The binder covers a helical face of its target, where aromatic side chains lie among charged ones, and reaches onto a neighboring strand and loop. The target is a polymerase beta nucleotidyltransferase domain-containing protein from unclassified Candidatus Latescibacteria, possibly just one domain of it.

Target: MIATDDMRILLAHAKKYKLTKVILFGSSKEKTDARDIDIGIRGIAPEFFFDFGWELYRDLSKPVDVIDLSKDCLFNRLVEKDGLALYG

Starting 76-residue minibinder: MSERLLRETIPGAIKFAIFIAENAKDPNEMQRFRIRSAFAEDDYRRIVREVVEYLNSNGYIAYVEGDYLYVRPANQ

Modelled complex:
């Protein structure tokens, strides 16, 4: 689970970067006391990927782990299958 | 991926690494972020090499293990 203030900030950044999908995965999907916030995203221009990441690290309450779901691999398919869609 | 996109991406990854290293609660603990991205493997290896070389040459201790870049200030 993700804290309310972190959710609000995450979604504001998602709109800023015009993302088409944001998915919460890993232990942060189910636990608010997880050490990291794990998210998968779609729709980001590649040159902005790391800018999005550090802005989240700056603004969220916990370290963030961001994956770009546009790469087609087994792990990303599992994230989209089993993750919690927050946006899109 | 075009050379131009790589050149725009590498500074972003460096900025991220420096930000987390400089804003860590304990500067002696390695901070990390997922540096693996959607780039093709050759482009990814170039991003990793250039980012790690830059950081290690500019006052940080940095390495990649798995999909993660680990970094802290070199000092202290």
């Amino acid at each position: 689970m993700i804290a309310t203030d972190d959710m609000r900030i995450l979604l504001a950044h998602a709109k800023k970067y015009k993302l088409t999908k944001v998915i919460l995965f890993g232990s942060s999907k189910e636990k608010t006391d997880a050490r990291d916030i794990d998210i998968g995203i779609r729709g980001i221009a590649p040159e902005f990927f790391f800018d999005f990441g550090w802005e989240l690290y700056r603004d969220l309450s916990k370290p963030v782990d961001v994956i770009d779901l546009s790469k087609d691999c087994l792990f990303n398919r599992l994230v989209e299958k089993d993750g919690l869609a927050l946006y899109g | 991926m075009s050379e131009r996109l790589l050149r725009e991406t590498i500074p972003g990854a460096i900025k991220f690494a420096i930000f987390i290293a400089e804003n860590a609660k304990d500067p002696n603990e390695m901070q990390r972020f997922r540096i693996r991205s959607a780039f093709a493997e050759d482009d990814y290896r170039r991003i990793v090499r250039e980012v790690v070389e830059y950081l290690n040459s500019n006052g940080y201790i940095a390495y990649v293990e798995g999909d993660y870049l680990y970094v802290r200030p070199a000092n202290q």

All structures and binding outcomes here are computed, with nothing measured at the bench. Each design is built on the best so far, called the reference. Residues belong to the binder unless I mark them as the target's.

## Design 1: E8R, F16L, I20M

The E8R/F16L/I20M variant is predicted to bind about as strongly as the start. In helix 1, R8 replaces a like-charge approach to target E47 with a salt bridge to target D51. The smaller L16 keeps target W54 but loses target G53 and Y57, while M20 still meets target Y57. Gains and losses may cancel. The start remains the reference.

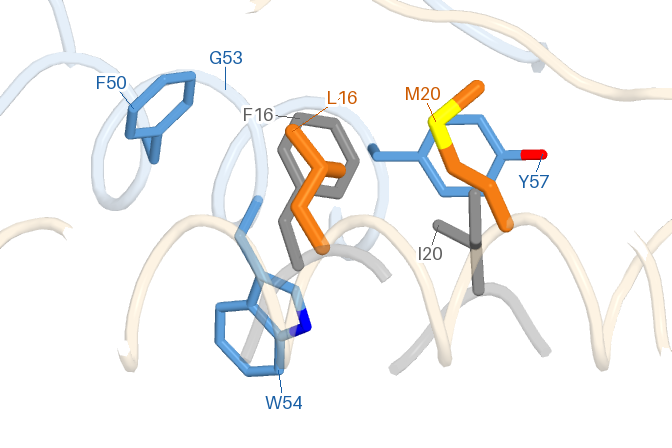
F16L and I20M near target F50, G53, W54 and Y57, with old side chains gray, new ones orange and target residues blue. Dashes in these pictures mark polar contacts in a single prediction; the description keeps to bonds found in a majority of the models.

## Design 2: G12S, F16Y, F19Y

Making G12S, F16Y and F19Y in helix 1 is predicted to favor binding. S12 hydrogen-bonds to target D51, which glycine only grazed. Y16 adds target F50 and a hydrogen bond to the backbone of target G53, leaving target Y57. Y19 keeps target Y57 and R58 but loses target W54. The added hydroxyls plausibly suit this partly polar face, though no single change can be credited. All three carry forward.

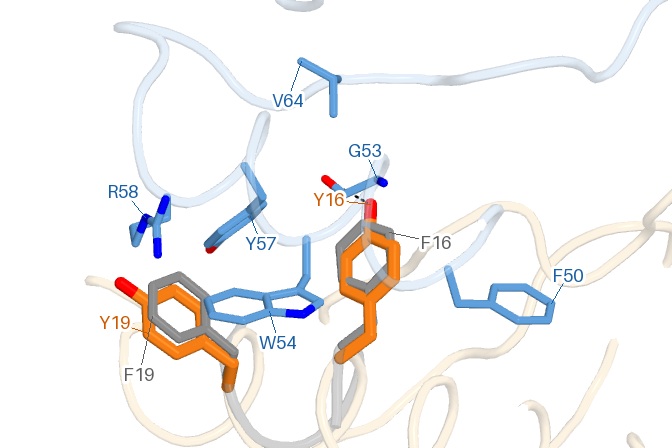
F16Y and F19Y beside target F50, G53, W54, Y57 and R58.

## Design 3: R34P, R36H, A38V

R34P, R36H and A38V together are modelled as strongly affinity-reducing. In strand 1, P34 touches target D65 and V66 but cannot keep arginine's salt bridge to the aspartate. In the following loop, H36 leaves target K71 and V38 rests against target D68. The lost charge pair and proline's backbone constraint are likely culprits. The reference stays.

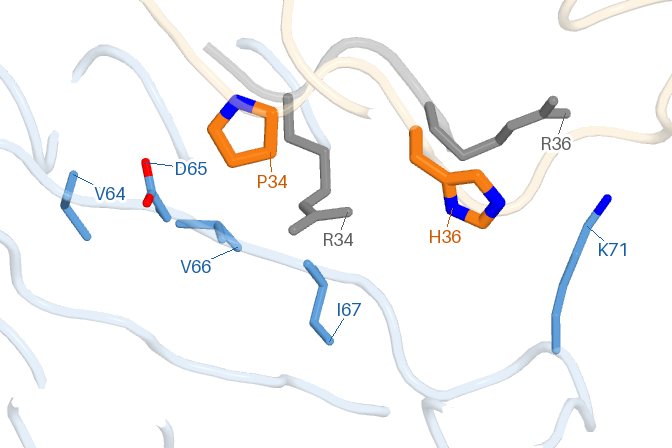
R34P and R36H with target D65, V66, I67 and K71.

## Design 4: S37A, A38N, Y68R

With S37A, A38N and Y68R, binding is expected to increase. A37 keeps target F49 and adds target D68. N38 gains a backbone hydrogen bond to target D68 and lies against target S70. On strand 3, R68 turns a hydrogen bond with target D65 into a salt bridge. Both a closer loop fit and charge pairing could contribute. This becomes the reference.

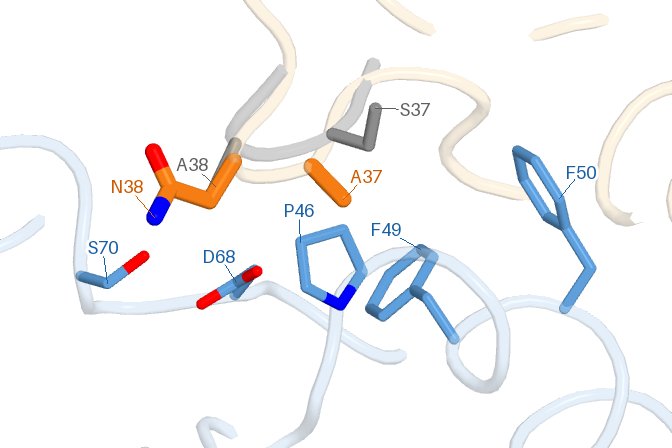
S37A and A38N near target F49, D68 and S70.

## Design 5: A13L, Y16R, I35E

The A13L/Y16R/I35E variant is predicted to be a much weaker binder and is dropped. It cannot be placed reliably, so its contacts are unknown. All three original residues touch target F50, suggesting that added bulk or charge disrupts a nonpolar cluster around that ring.

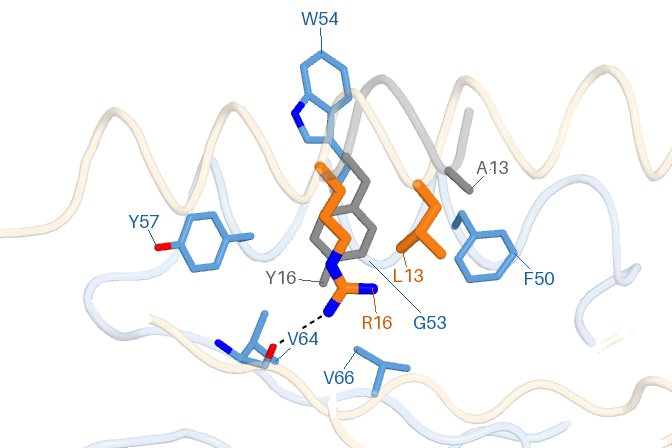
A13L and Y16R with target F50, G53, W54 and Y57.

## Design 6: L5M

L5M gives essentially no change in predicted binding. Near the start of helix 1, M5 keeps target E47 but loses target P46, suggesting that this edge contact matters little. The reference keeps L5.

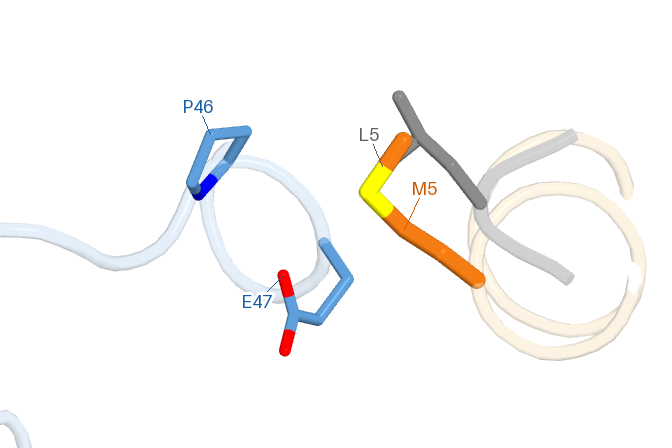
L5M beside target P46 and E47.

## Design 7: Y19R, E29K, N38Q

The Y19R/E29K/N38Q variant is predicted to bind less strongly. R19 gives up target R58 and forms a salt bridge with target D51, while Q38 leaves target S70 and hydrogen-bonds to the backbone of target V66 and D68. Loop position 29, previously without a steady contact, now puts positive charge near target R35. The whole binder shifts, and L5 and T9 lose target E47, so the cause is hard to isolate. Nothing is kept.

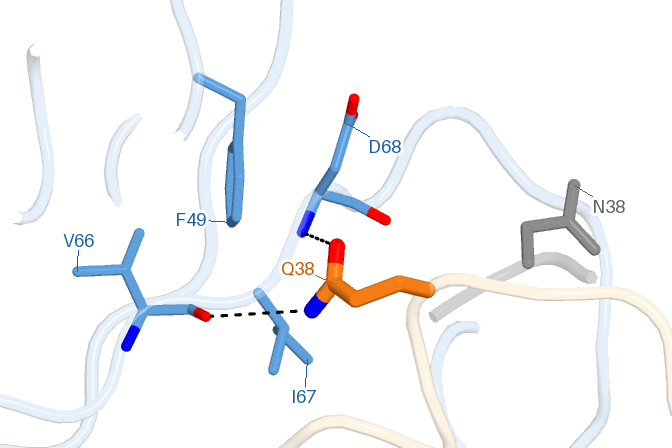
N38Q near target F49, V66, I67 and D68, with the old binder overlaid on the new pose.

## Design 8: A37I

A37I is computed to strongly disfavor binding. I37 keeps target F49 but trades target D68 for target F50. R34 and R36 gain backbone hydrogen bonds, while helix 1 loses contacts with target P46 and E47. A branched side chain may be too bulky for the loop to sit as before. A37 stays.

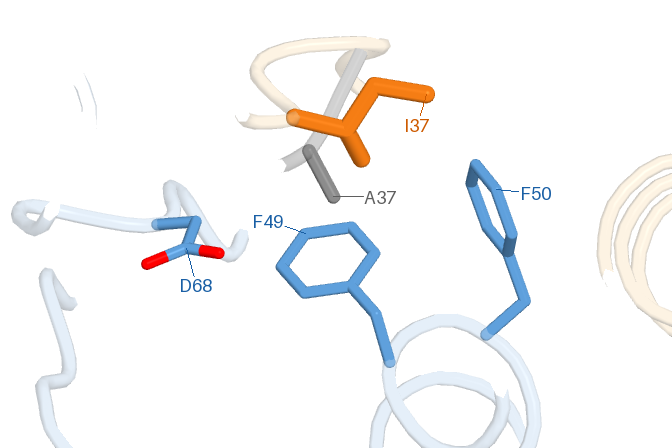
A37I among target F49, F50 and D68.

## Design 9: N38G

N38G is predicted to be sharply affinity-reducing. Glycine only brushes target D68 and S70, the backbone hydrogen bond disappears, and neighboring A37 also loses target D68. Asparagine may help by both contacting the target and restraining the loop, and it is retained.

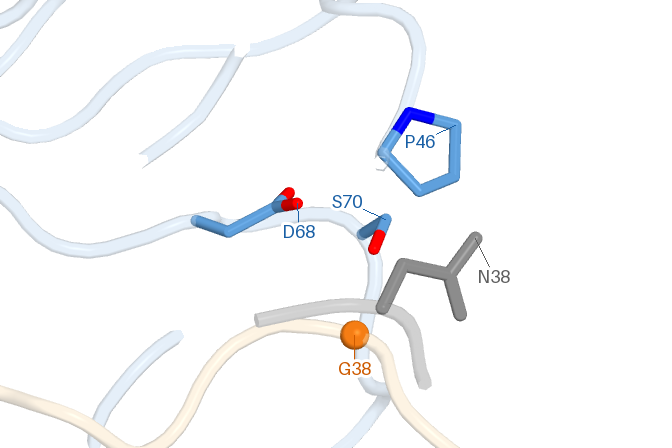
N38G near target P46, D68 and S70.

## Design 10: I35S

With I35S, binding is expected to fall far below the reference. Loop residue I35 rests on target F50, whereas the small, polar serine hardly reaches it. New contacts from R36 and N38 apparently cannot replace that hydrophobic packing. I35 stays.

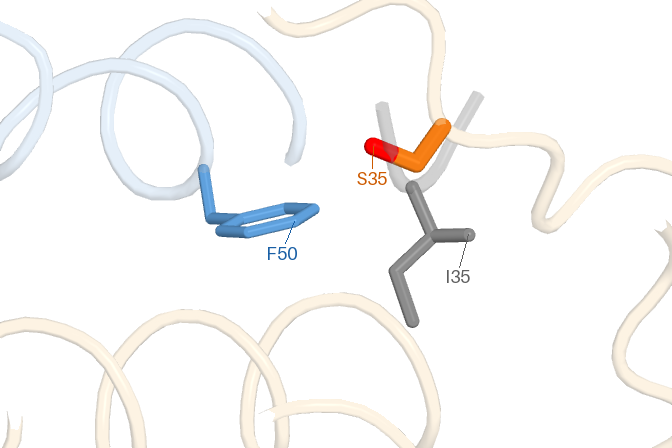
I35S beside target F50.

## Design 11: L5E, E8A, A37G

The L5E/E8A/A37G variant is modelled as neither stronger nor weaker. A8 removes a negative charge near target E47, but E5 introduces another. G37 largely lets go of target F49 and D68, and N38 loses its backbone hydrogen bond, while M1 picks up target P46 and E47. These effects may be small or may offset each other. The reference is unchanged.

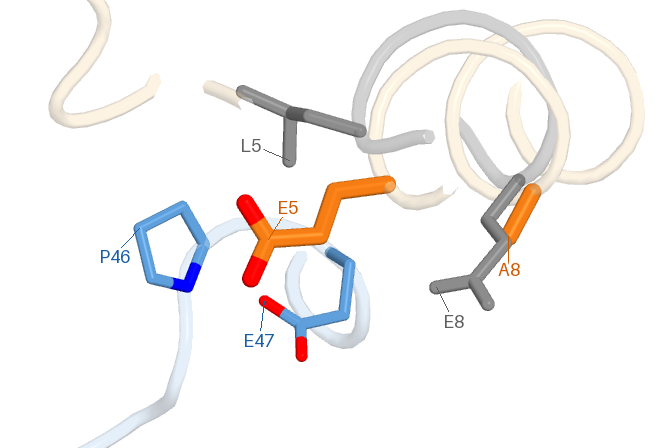
L5E and E8A near target P46 and E47.

## Design 12: I20Y

I20Y makes a far worse binder in the prediction and is discarded. In helix 1, I20 sits against target Y57. A tyrosine ring may not fit there, but without a dependable bound structure that remains a guess.

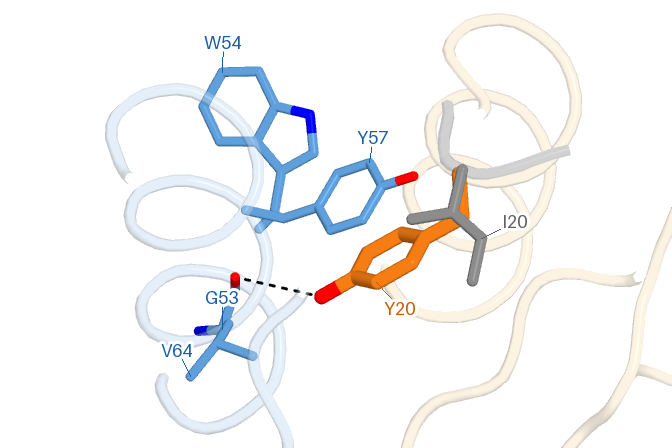
I20Y with target G53, W54, Y57 and V64.

## Design 13: F33M

The F33M variant is expected to bind more strongly. This strand 1 position touches target F50 both before and after. Elsewhere, R34 gains target F49, M1 replaces L5 against target P46, and E8 and T9 move away from target E47. Flexible methionine may fit around the target's ring better, though the contacts alone do not settle it. M33 joins the reference.

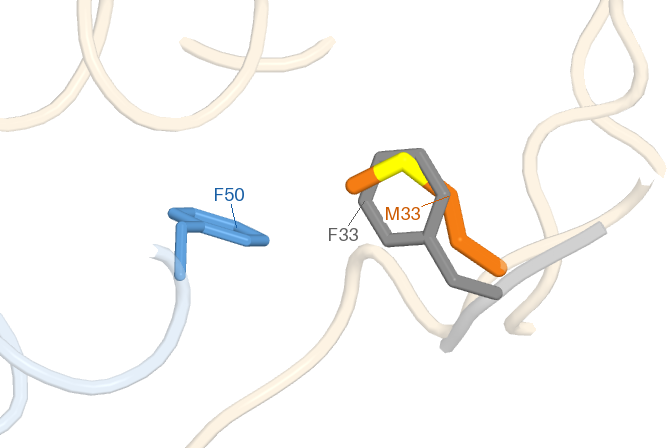
F33M beside target F50.

## Design 14: A13E, Y16N, R34K

Combining A13E, Y16N and R34K is predicted to heavily disfavor binding, and no trustworthy placement emerges. E13 puts charge where alanine met target F50, and N16 removes a ring spanning target F50, G53, W54 and Y57. K34 preserves the charge that paired with target D65, so I suspect the helix changes, though none is isolated. The reference stays.

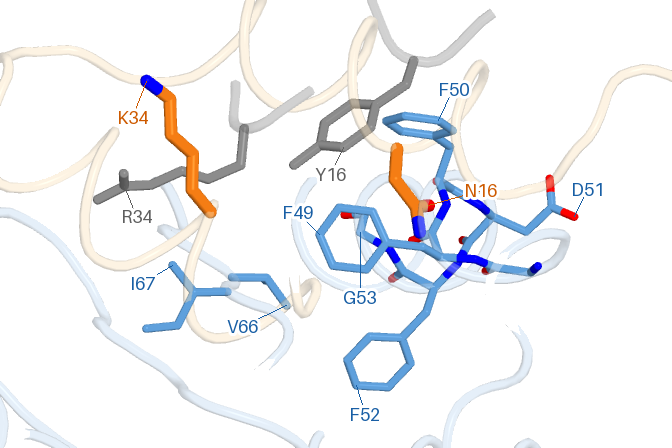
Y16N and R34K near target F49, F50, G53 and I67, with the variant overlaid on the earlier pose.

## Design 15: S12G, A37G, N38G

S12G, A37G and N38G are jointly computed to be affinity-reducing. G12 loses the hydrogen bond to target D51, and G37 retreats from target F49 and D68. G38 loses target S70 but keeps its backbone hydrogen bond to target D68. The drop is milder than for N38G alone, although the reference differs. None is carried forward.

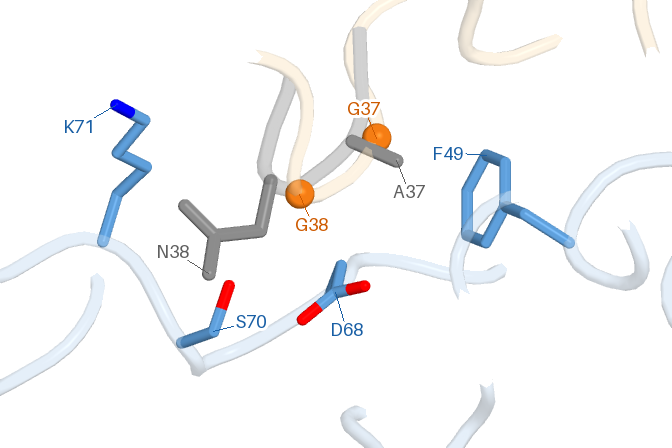
A37G and N38G near target F49, D68, S70 and K71.

## Design 16: R34S, F39W, I47R

With R34S, F39W and I47R, binding is expected to decrease greatly. S34 loses the salt bridge to target D65, and loop residue W39 keeps target F50 but loses target P46. In helix 2, I47 only grazes target F50, and R47 makes no lasting contact. The missing bridge echoes design 3, though other changes accompany it both times. This variant is dropped.

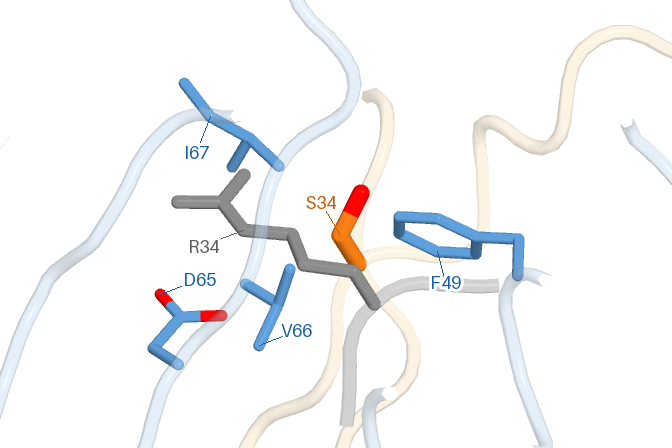
R34S with target F49, D65, V66 and I67.

## What the target wants

Design 13 is the best overall and is predicted to bind far better than the start. It carries G12S, F16Y, F19Y, F33M, S37A, A38N and Y68R.

Final sequence: MSERLLRETIPSAIKYAIYIAENAKDPNEMQRMRIRANFAEDDYRRIVREVVEYLNSNGYIAYVEGDRLYVRPANQ

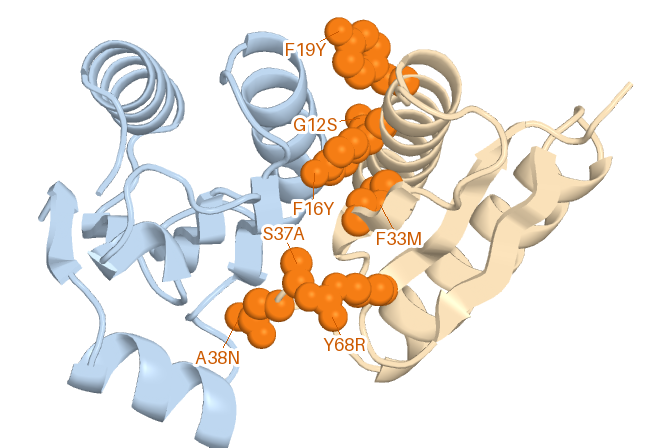
The final complex, with the target pale blue, the binder pale orange and side chains that differ from the start as orange spheres.

The predictions favor a largely nonpolar cradle for target F50, built from small A13, aromatic Y16 and F39, flexible M33 and branched I35. Along the same target helix, they favor Y19 and aliphatic I20 against target Y57, with S12 and K15 as polar partners for target D51. Positive R34 and R68 suit target D65, and the loop does best with a small residue at 37 and asparagine at 38. Positions 5 and 8 appear tolerant.

Single changes give the firmest predictions: prefer methionine to phenylalanine at 33, and avoid tyrosine at 20, serine at 35, isoleucine at 37 and glycine at 38. Grouped changes also argue, less directly, against bulk or charge at 13, a charged or small polar residue at 16, and losing the salt bridge at 34.